# Editing an antibody Fv against a Chitinophaga DUF4890 protein

The target was a DUF4890 domain-containing protein from Chitinophaga.

Target sequence: MVLKTKTRPAFLAAFLMLITFAASAQNKAILKDSTPEQLAKMQTEWMQEKLGLSTTQTAQVYDVNLQYARKNAPLLQSTAGKRSRFKKLKALQEEKLAALGKILDADQYKNYEALRKQMLNSIKESRK

Starting Fv, with heavy (HC) and light (LC) chains each numbered sequentially: VH: QVQLVESGGGVVQPGGSLRLSCAASGFTFSDSALHWVRQVPGKGLEWVAIILQEIGKEYYADSVQGRFTISRDNSKKTLFLRMNSLRAEDTAVYYCAKDLQGSLAIAYWGQGTLVTVSS VL: DIQMTQSPSTLSASVGDRVTITCRASQGIKNELAWYQQKPGKAPKLLIYKASNLQSGVPSRFSGSGSGTEFTLTITSLQPEDFATYYCQQDYNGGTFGQGTKVEIK

A model of the two together, with the target as the first chain:
């Protein structure tokens, strides 16, 4: 199997961290055009591939991803100021990480955090 | 109030095919992981297949991989098992089953449907 | 598939006895283990999930313990209705069952 360096799968996993930055029009369209169920599915498939989720973890991670995609949706559609939305989305992301910590083992959680950080840094570099 | 009702069992020759159906009610069907489990009369339980929620990932026991297909129709609230290339060892009662919220443990079972593969 | 081995295969006991059934996994499954009770002609009934959580409606005389590869179901005071066959199931990867333990009246 050839490992490919793709921005799409890693990009999808970082969606919640990117909503507060001045992202490209394409990135904003993906977030706006996807239902919470579609976002949760994409995030879960990426996590399954990258973290090696068990059958049970895949089901549990999907439920968490869906829960937070639904909570994030009104904030993504809001006309409120960027600072207010960022603060709320950041708080939801912290809650989500805590929920995932109950499902992922220590190595999986560490890898998940590393992948999120790499994606965030990659997005920052691409916007410069 | 969860109900699972299997149908489609019967007698079939080796190498034949059957499709089992499971009508579900009393829960949000699309939010549930669903299972097929079989049991030879007088013998132990054997896992057959799992299909996850709307993500729809399918998992199969080694003994049926490549021969059986689990699927679901969320609009009809129906779970299916298509069984191809049937063998004598596939003779069993087949149960439709539903997970427990937050776990893949099986909280709800149907009554079962008998499949007999006889030469 | 992860293999699940129960012991003993058959156990004779009297009402009031403390009964212990063990289940061993061929590899680590963390706490993702369930216990079921089955009586002849009936579908299985969930007793314990995630190794130690008692399912709603199950009497408190049932308990589960263990993690990793070794797990135990305990009935602290066997009742007449507890004579049945008991199965463990891992649900970490797939859903493999143990071969069962029949608990019989002595």
């Amino acid at each position: 199997m050839v490992l490919k360096t793709k921005t799409r799968p890693a990009f999808l996993a970082a969606f919640l961290m990117l909503i507060t930055f001045a992202a490209s029009a394409q990135n904003k369209a993906i977030l706006k055009d996807s239902t919470p169920e579609q976002l949760a599915k994409m995030q879960t498939e990426w996590m399954q591939e990258k973290l090696g989720l068990s059958t049970t973890q895949t089901a549990q991670v999907y439920d968490v991803n869906l829960q937070y995609a639904r909570k994030n949706a009104p904030l993504l559609q809001s006309t409120a100021g960027k600072r207010s939305r960022f603060k709320k989305l950041k708080a939801l992301q912290e809650e989500k990480l805590a929920a995932l910590g109950k499902i992922l083992d220590a190595d999986q959680y560490k890898n998940y955090e590393a992948l999120r950080k790499q994606m965030l840094n990659s997005i920052k570099e691409s916007r410069k | 109030q969860v109900q699972l009702v299997e149908s489609g069992g019967g007698v079939v020759q080796p190498g034949g095919s059957l499709r089992l159906s499971c009508a579900a009610s009393g829960f949000t069907f699309s939010d549930s992981a669903l299972h097929w489990v079989r049991q030879v009369p007088g013998k132990g339980l054997e896992w057959v297949a799992i299909i996850l929620q709307e993500i729809g990932k399918e998992y199969y026991a080694d003994s049926v991989q490549g021969r059986f297909t689990i699927s679901r129709d969320n609009s009809k609230k129906t779970l299916f098992l298509r069984m191809n290339s049937l063998r004598a060892e596939d003779t069993a009662v087949y149960y439709c089953a539903k997970d427990l919220q937050g776990s893949l443990a099986i909280a709800y079972w149907g009554q079962g449907t008998l499949v007999t593969v006889s030469s | 598939d992860i293999q699940m081995t129960q012991s003993p295969s058959t156990l004779s006991a009297s009402v009031g006895d403390r009964v212990t059934i063990t289940c061993r996994a061929s590899q680590g499954i963390k706490n993702e283990l369930a216990w079921y009770q089955q009586k002849p002609g009936k579908a299985p009934k969930l007793l314990i999930y995630k190794a130690s959580n008692l399912q709603s409606g199950v009497p408190s005389r049932f308990s589960g313990s263990g993690s990793g590869t070794e797990f135990t179901l305990t009935i602290t005071s066997l009742q007449p209705e507890d004579f049945a066959t008991y199965y463990c199931q891992q649900d970490y990867n797939g859903g493999t069952f143990g071969q069962g333990t029949k608990v019989e009246i002595k």

All structures and binding effects described here were computed, not measured.

## LC Tyr92Gly

LC Tyr92, in CDR-L3, lay against target Ser54 and hydrogen-bonded through its backbone to Ser54, Thr55 and Thr56. With glycine there, the binder was predicted to engage the target less tightly than the starting design, which remained the working design. No reliable pose emerged. Glycine may have loosened the backbone that made those bonds.

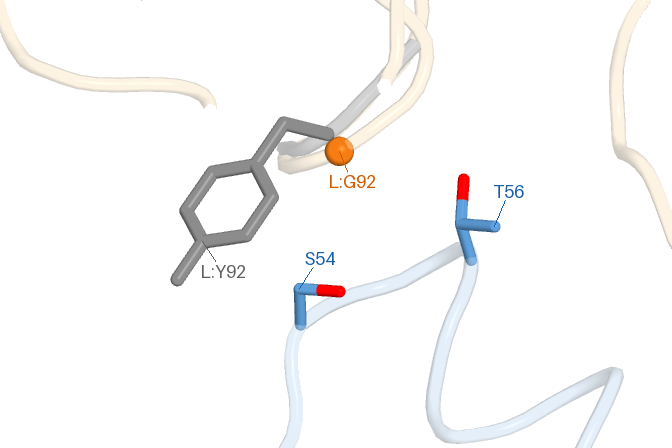
LC Tyr92Gly near Ser54 and Thr56, with the old side chain in gray, the new in orange and target residues in blue. These views use one predicted model apiece and draw its polar contacts as dashes; some don't hold up in repeat predictions, and the text doesn't count them.

## LC Tyr92Ser

Serine was next substituted for the same tyrosine beside target Ser54. The predicted effect on binding was essentially null, and tyrosine stayed. Ser92 kept backbone hydrogen bonds to target Thr55, while new contacts elsewhere included a salt bridge from HC Asp31 to target Arg70. Backbone geometry apparently mattered more here than the ring.

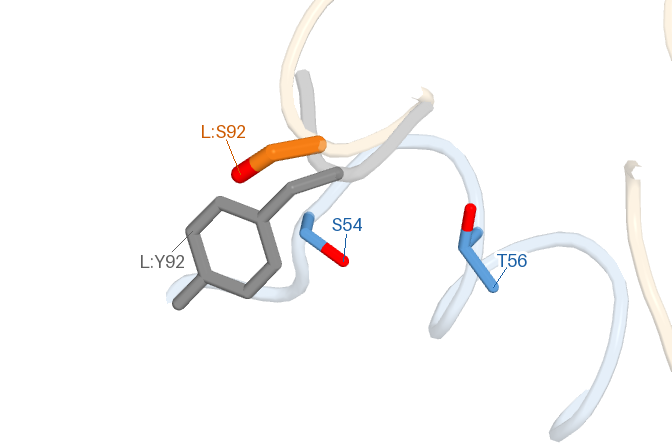
LC Tyr92Ser with target Ser54 and Thr56.

## HC Leu52Ile

HC Leu52, in CDR-H2, rested on Thr58 and Ala59 of a target helix. When assessed, the isoleucine design fell far below the working design in predicted binding and was dropped. It could not be placed with confidence. Isoleucine is similarly hydrophobic but branches nearer the backbone, suggesting that shape mattered.

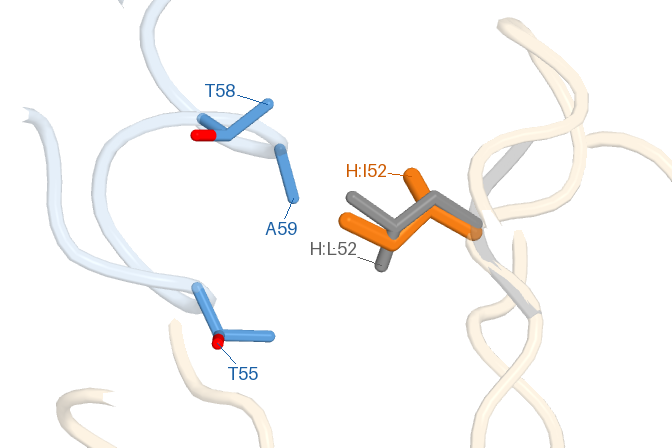
HC Leu52Ile with target Thr55, Thr58 and Ala59.

## HC Tyr59Phe

HC Tyr59, also in CDR-H2, hydrogen-bonded to target Gln48 and packed against Thr55. The binder bearing phenylalanine was predicted to engage more tightly and became the working design. Phe59 touched both Thr55 and Thr58, and HC Lys57 also reached Thr58, although HC Gln53 lost contacts with target Ala59 and Tyr62. Removing the hydroxyl may have let the ring settle against the threonines.

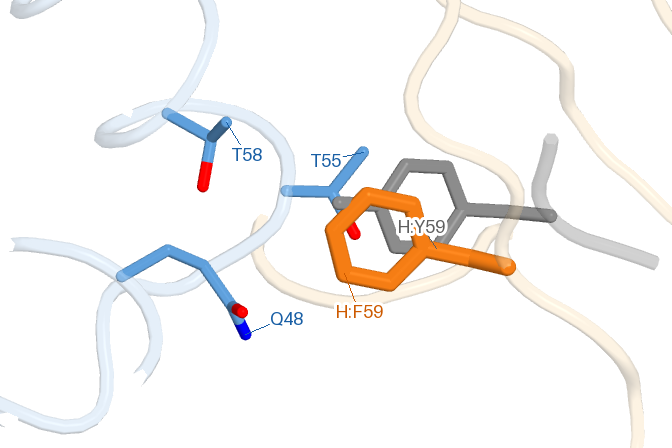
HC Tyr59Phe with target Gln48, Thr55 and Thr58.

## HC Phe59Asp

Aspartate replaced the ring lying on target Thr55 and Thr58. The computed effect on binding was strongly unfavorable, so phenylalanine stayed. The model found no dependable pose. A short, charged side chain probably could not cover the threonine methyl groups and would be costly to bury.

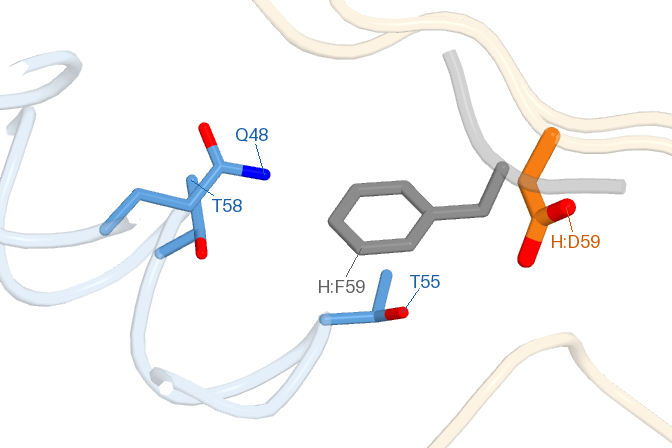
HC Phe59Asp with target Gln48, Thr55 and Thr58.

## HC Glu54Arg

HC Glu54, in CDR-H2, touched target Tyr62 and hydrogen-bonded to it. The arginine design outperformed the working design in predicted binding and took its place. Arg54 still packed on Tyr62 and added a salt bridge to target Asp63. Reversing the charge beside that acidic residue likely explained the gain.

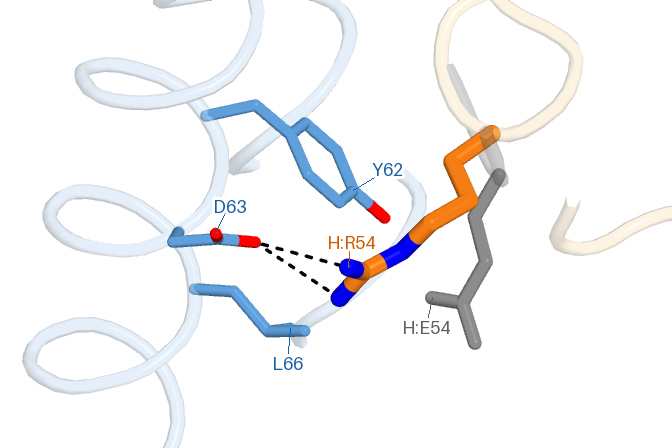
HC Glu54Arg with target Tyr62, Asp63 and Leu66.

## HC Phe59Tyr

This edit returned the hydroxyl to HC Phe59, which rested on target Thr55. The binder was predicted to engage less tightly than the working design, and the edit was discarded. Tyr59 kept the Thr55 contact and regained its hydrogen bond to target Gln48. That bond perhaps failed to repay the cost of stripping water from the hydroxyl.

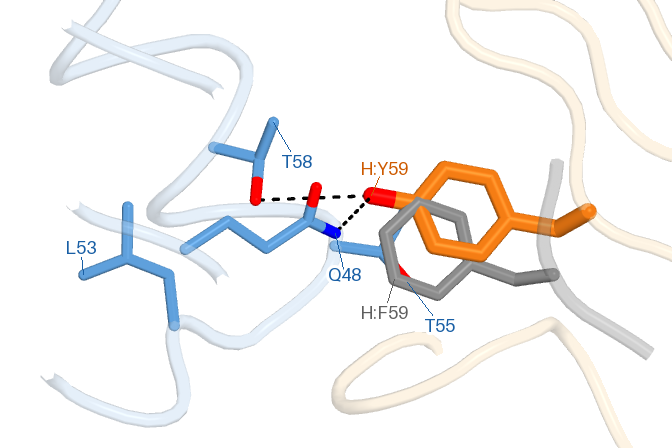
HC Phe59Tyr with target Gln48, Leu53, Thr55 and Thr58.

## HC Ile55Ala

HC Ile55, in CDR-H2, bridged target Thr44 and Tyr62 in the working design. Alanine had a strongly unfavorable predicted effect on binding and was not kept. Its pose was uncertain, but a lone methyl group was probably too small to span the two residues.

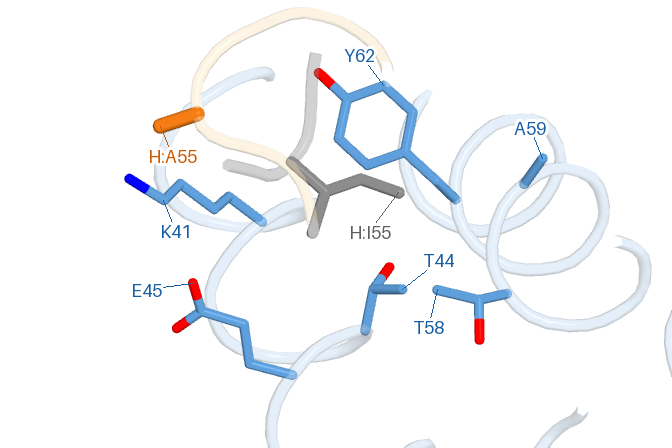
HC Ile55Ala laid onto the earlier design's pose, with target residues including Thr44 and Tyr62.

## LC Asp91Asn

LC Asp91, in CDR-L3, hydrogen-bonded through its backbone to target Thr56. In the predictions, the asparagine design performed like the working design, which was retained. Asn91 made the same backbone bond, so the charge seemed to contribute little.

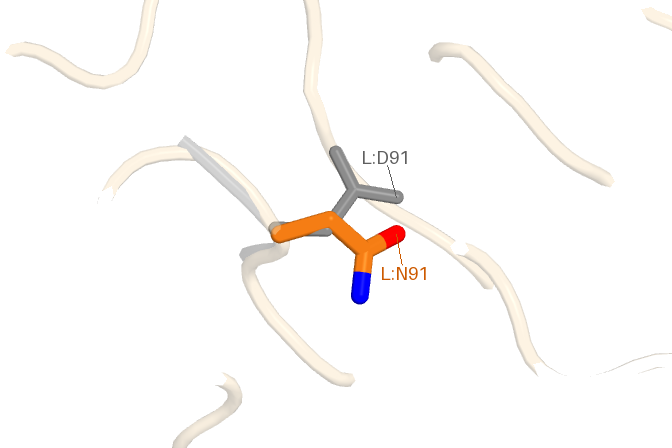
LC Asp91Asn, with no target residue near enough to be drawn.

## HC Leu52Ala

Alanine replaced the leucine lying on target Thr58 and Ala59. This binder was expected to engage far less tightly than the working design and was set aside. No trustworthy pose resulted. Shortening the side chain presumably removed the surface that fitted against the helix.

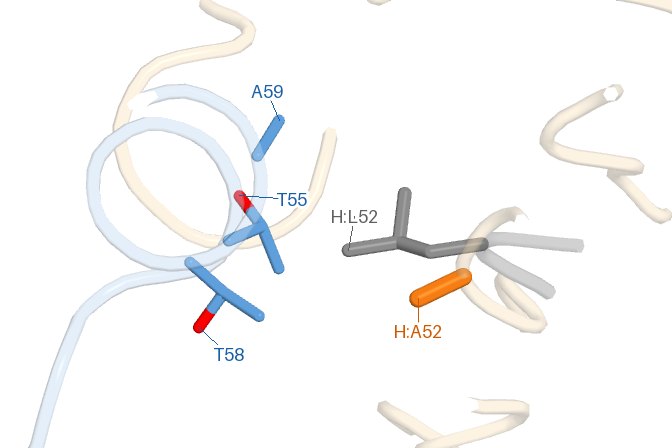
HC Leu52Ala with target Thr55, Thr58 and Ala59.

## HC Ile50Gln

HC Ile50, at the start of CDR-H2, only grazed target Thr55. Glutamine's modelled effect on binding was unfavorable, and isoleucine stayed. Gln50 nevertheless packed against Thr55 and hydrogen-bonded to it. The contacts did not explain the decline, though burying a polar amide may have carried a cost.

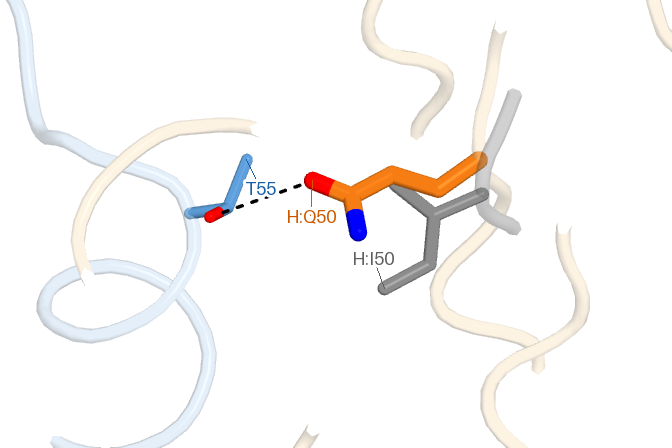
HC Ile50Gln with target Thr55.

## LC Glu32Pro

LC Glu32, in CDR-L1, lay against target Thr56. The proline design badly underperformed the working design in predicted binding and was dropped. Its placement was unreliable. Proline restricts the backbone and lacks an amide hydrogen, so it may have distorted the loop.

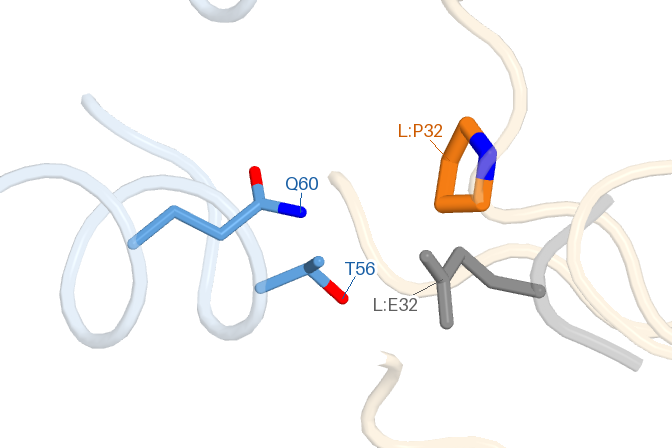
LC Glu32Pro with target Thr56 and Gln60.

## HC Leu52Thr

Threonine was tried in place of the leucine contacting target Thr58 and Ala59. The binder was predicted to engage far less tightly, leaving the working design unchanged. No convincing pose was found. Threonine is shorter, more polar and branched like isoleucine, so it probably fitted the patch poorly.

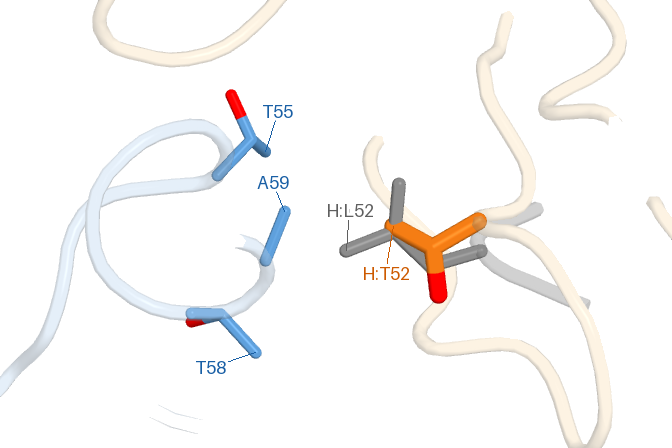
HC Leu52Thr laid onto the earlier design's pose, with target Thr55, Thr58 and Ala59.

## HC Leu52Asn

Asparagine, a polar residue of roughly leucine's outline, was placed at the same site facing target Thr58 and Ala59. Its computed effect on binding was strongly unfavorable, and leucine stayed. Asn52 only brushed Ala59, and HC Ile55 lost its contact with target Thr44. Together, the four substitutions suggested that this site needed both leucine's shape and its nonpolar character.

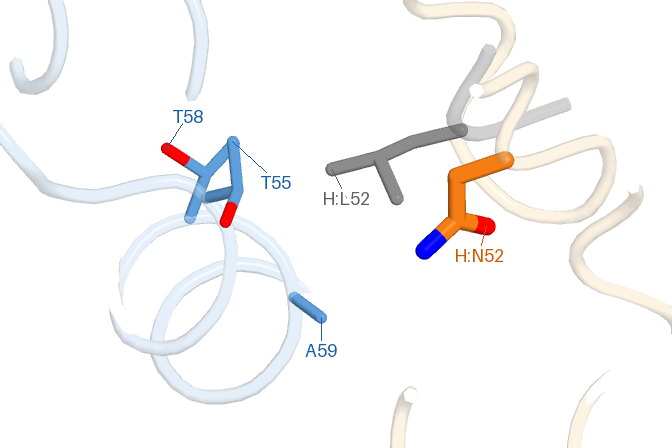
HC Leu52Asn with target Thr55, Thr58 and Ala59.

## LC Gly94Ile

LC Gly94, in CDR-L3, made a backbone hydrogen bond to target Thr55. On assessment, the isoleucine design trailed the working design by a wide margin in predicted binding and was discarded. It yielded no reliable pose. The branched side chain may have crowded Thr55 or prevented a backbone conformation open to glycine.

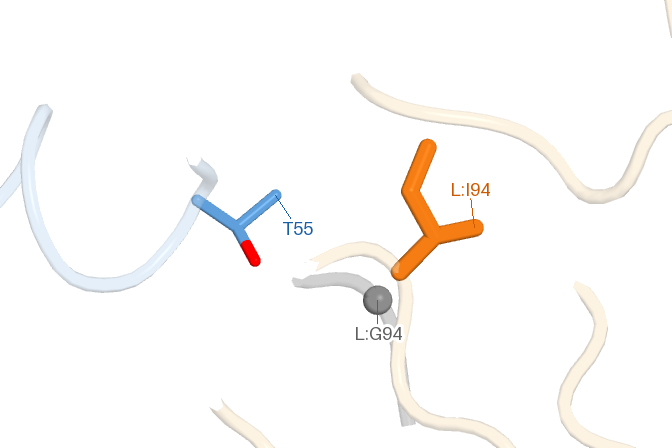
LC Gly94Ile with target Thr55.

## HC Ile55Trp

Tryptophan replaced the isoleucine spanning target Thr44 and Tyr62. The binder was predicted to engage less tightly than the working design, so isoleucine stayed. Trp55 kept both contacts and added target Lys41, Glu45 and Thr58, while LC Lys30 formed a salt bridge with target Asp105. These gains did not account for the outcome. Considering alanine as well, the site seemed to suit a medium-sized side chain.

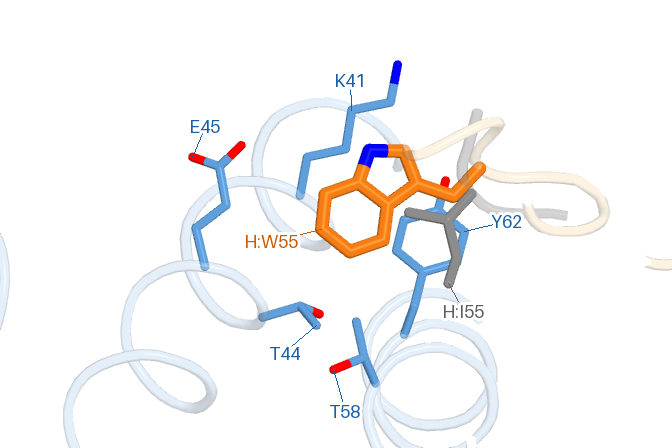
HC Ile55Trp, with the old binder laid onto the new pose, and target Lys41, Thr44, Glu45, Thr58 and Tyr62.

## HC Ala107Gly

HC Ala107, in CDR-H3, made no consistent contact with the target. Glycine had a favorable predicted effect on binding and was carried forward. Gly107 made no consistent contact either, so the gain had no direct explanation. A more flexible loop may have helped seat HC Leu104 against target Thr55 and Thr56.

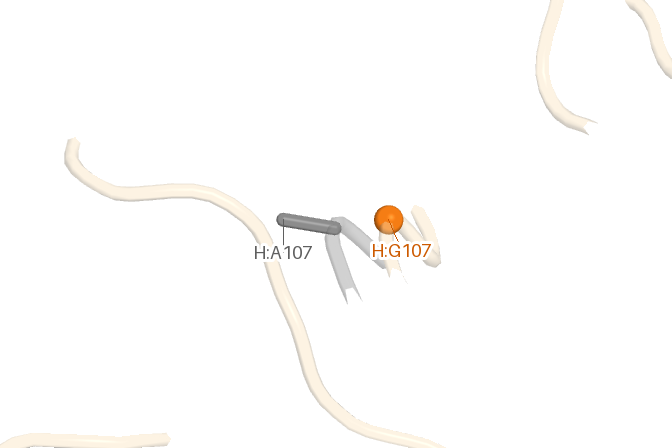
HC Ala107Gly, with no target residue near enough to be drawn.

## The resulting design

The best design overall carried HC Glu54Arg + Tyr59Phe + Ala107Gly, with LC unchanged. It was predicted to bind far better than the starting design, although its interface was modelled with only moderate confidence.

Final sequence: VH: QVQLVESGGGVVQPGGSLRLSCAASGFTFSDSALHWVRQVPGKGLEWVAIILQRIGKEFYADSVQGRFTISRDNSKKTLFLRMNSLRAEDTAVYYCAKDLQGSLAIGYWGQGTLVTVSS VL: DIQMTQSPSTLSASVGDRVTITCRASQGIKNELAWYQQKPGKAPKLLIYKASNLQSGVPSRFSGSGSGTEFTLTITSLQPEDFATYYCQQDYNGGTFGQGTKVEIK

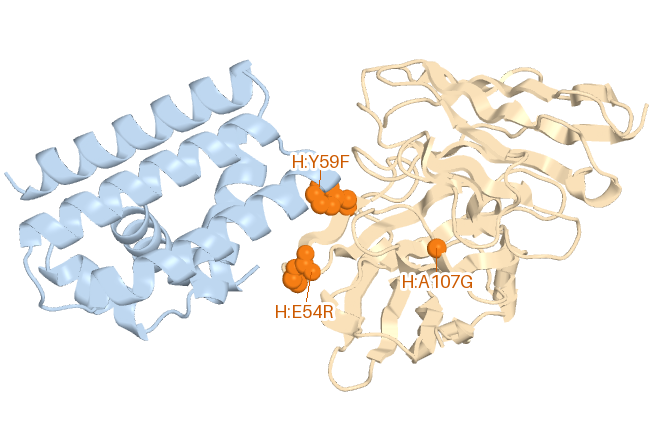
The whole final complex, with the target in pale blue, the binder in pale orange and the changed side chains as orange spheres.

## What the predictions favored

On the helical surface around target Thr55, Thr58 and Ala59, the predictions favored well-fitted nonpolar side chains: leucine at HC 52, phenylalanine at HC 59 and, at the edge, isoleucine at HC 50. Target Thr44 and Tyr62 suited the medium-sized HC Ile55, while target Asp63 suited a positively charged partner, HC Arg54. HC Lys57 and Leu104 supplied further packing, and glycine was preferred to alanine at HC 107.

Target Ser54 to Thr56 were held largely by backbone hydrogen bonds involving LC 91 to 94. Asparagine was tolerated at LC 91 and serine at LC 92, whereas glycine at LC 92, isoleucine at LC 94 and proline at nearby LC 32 were disfavored. The predictions also argued against any tested replacement of HC Leu52, much smaller or larger residues at HC 55, and polar groups at HC 50 or 59, even those that added a hydrogen bond.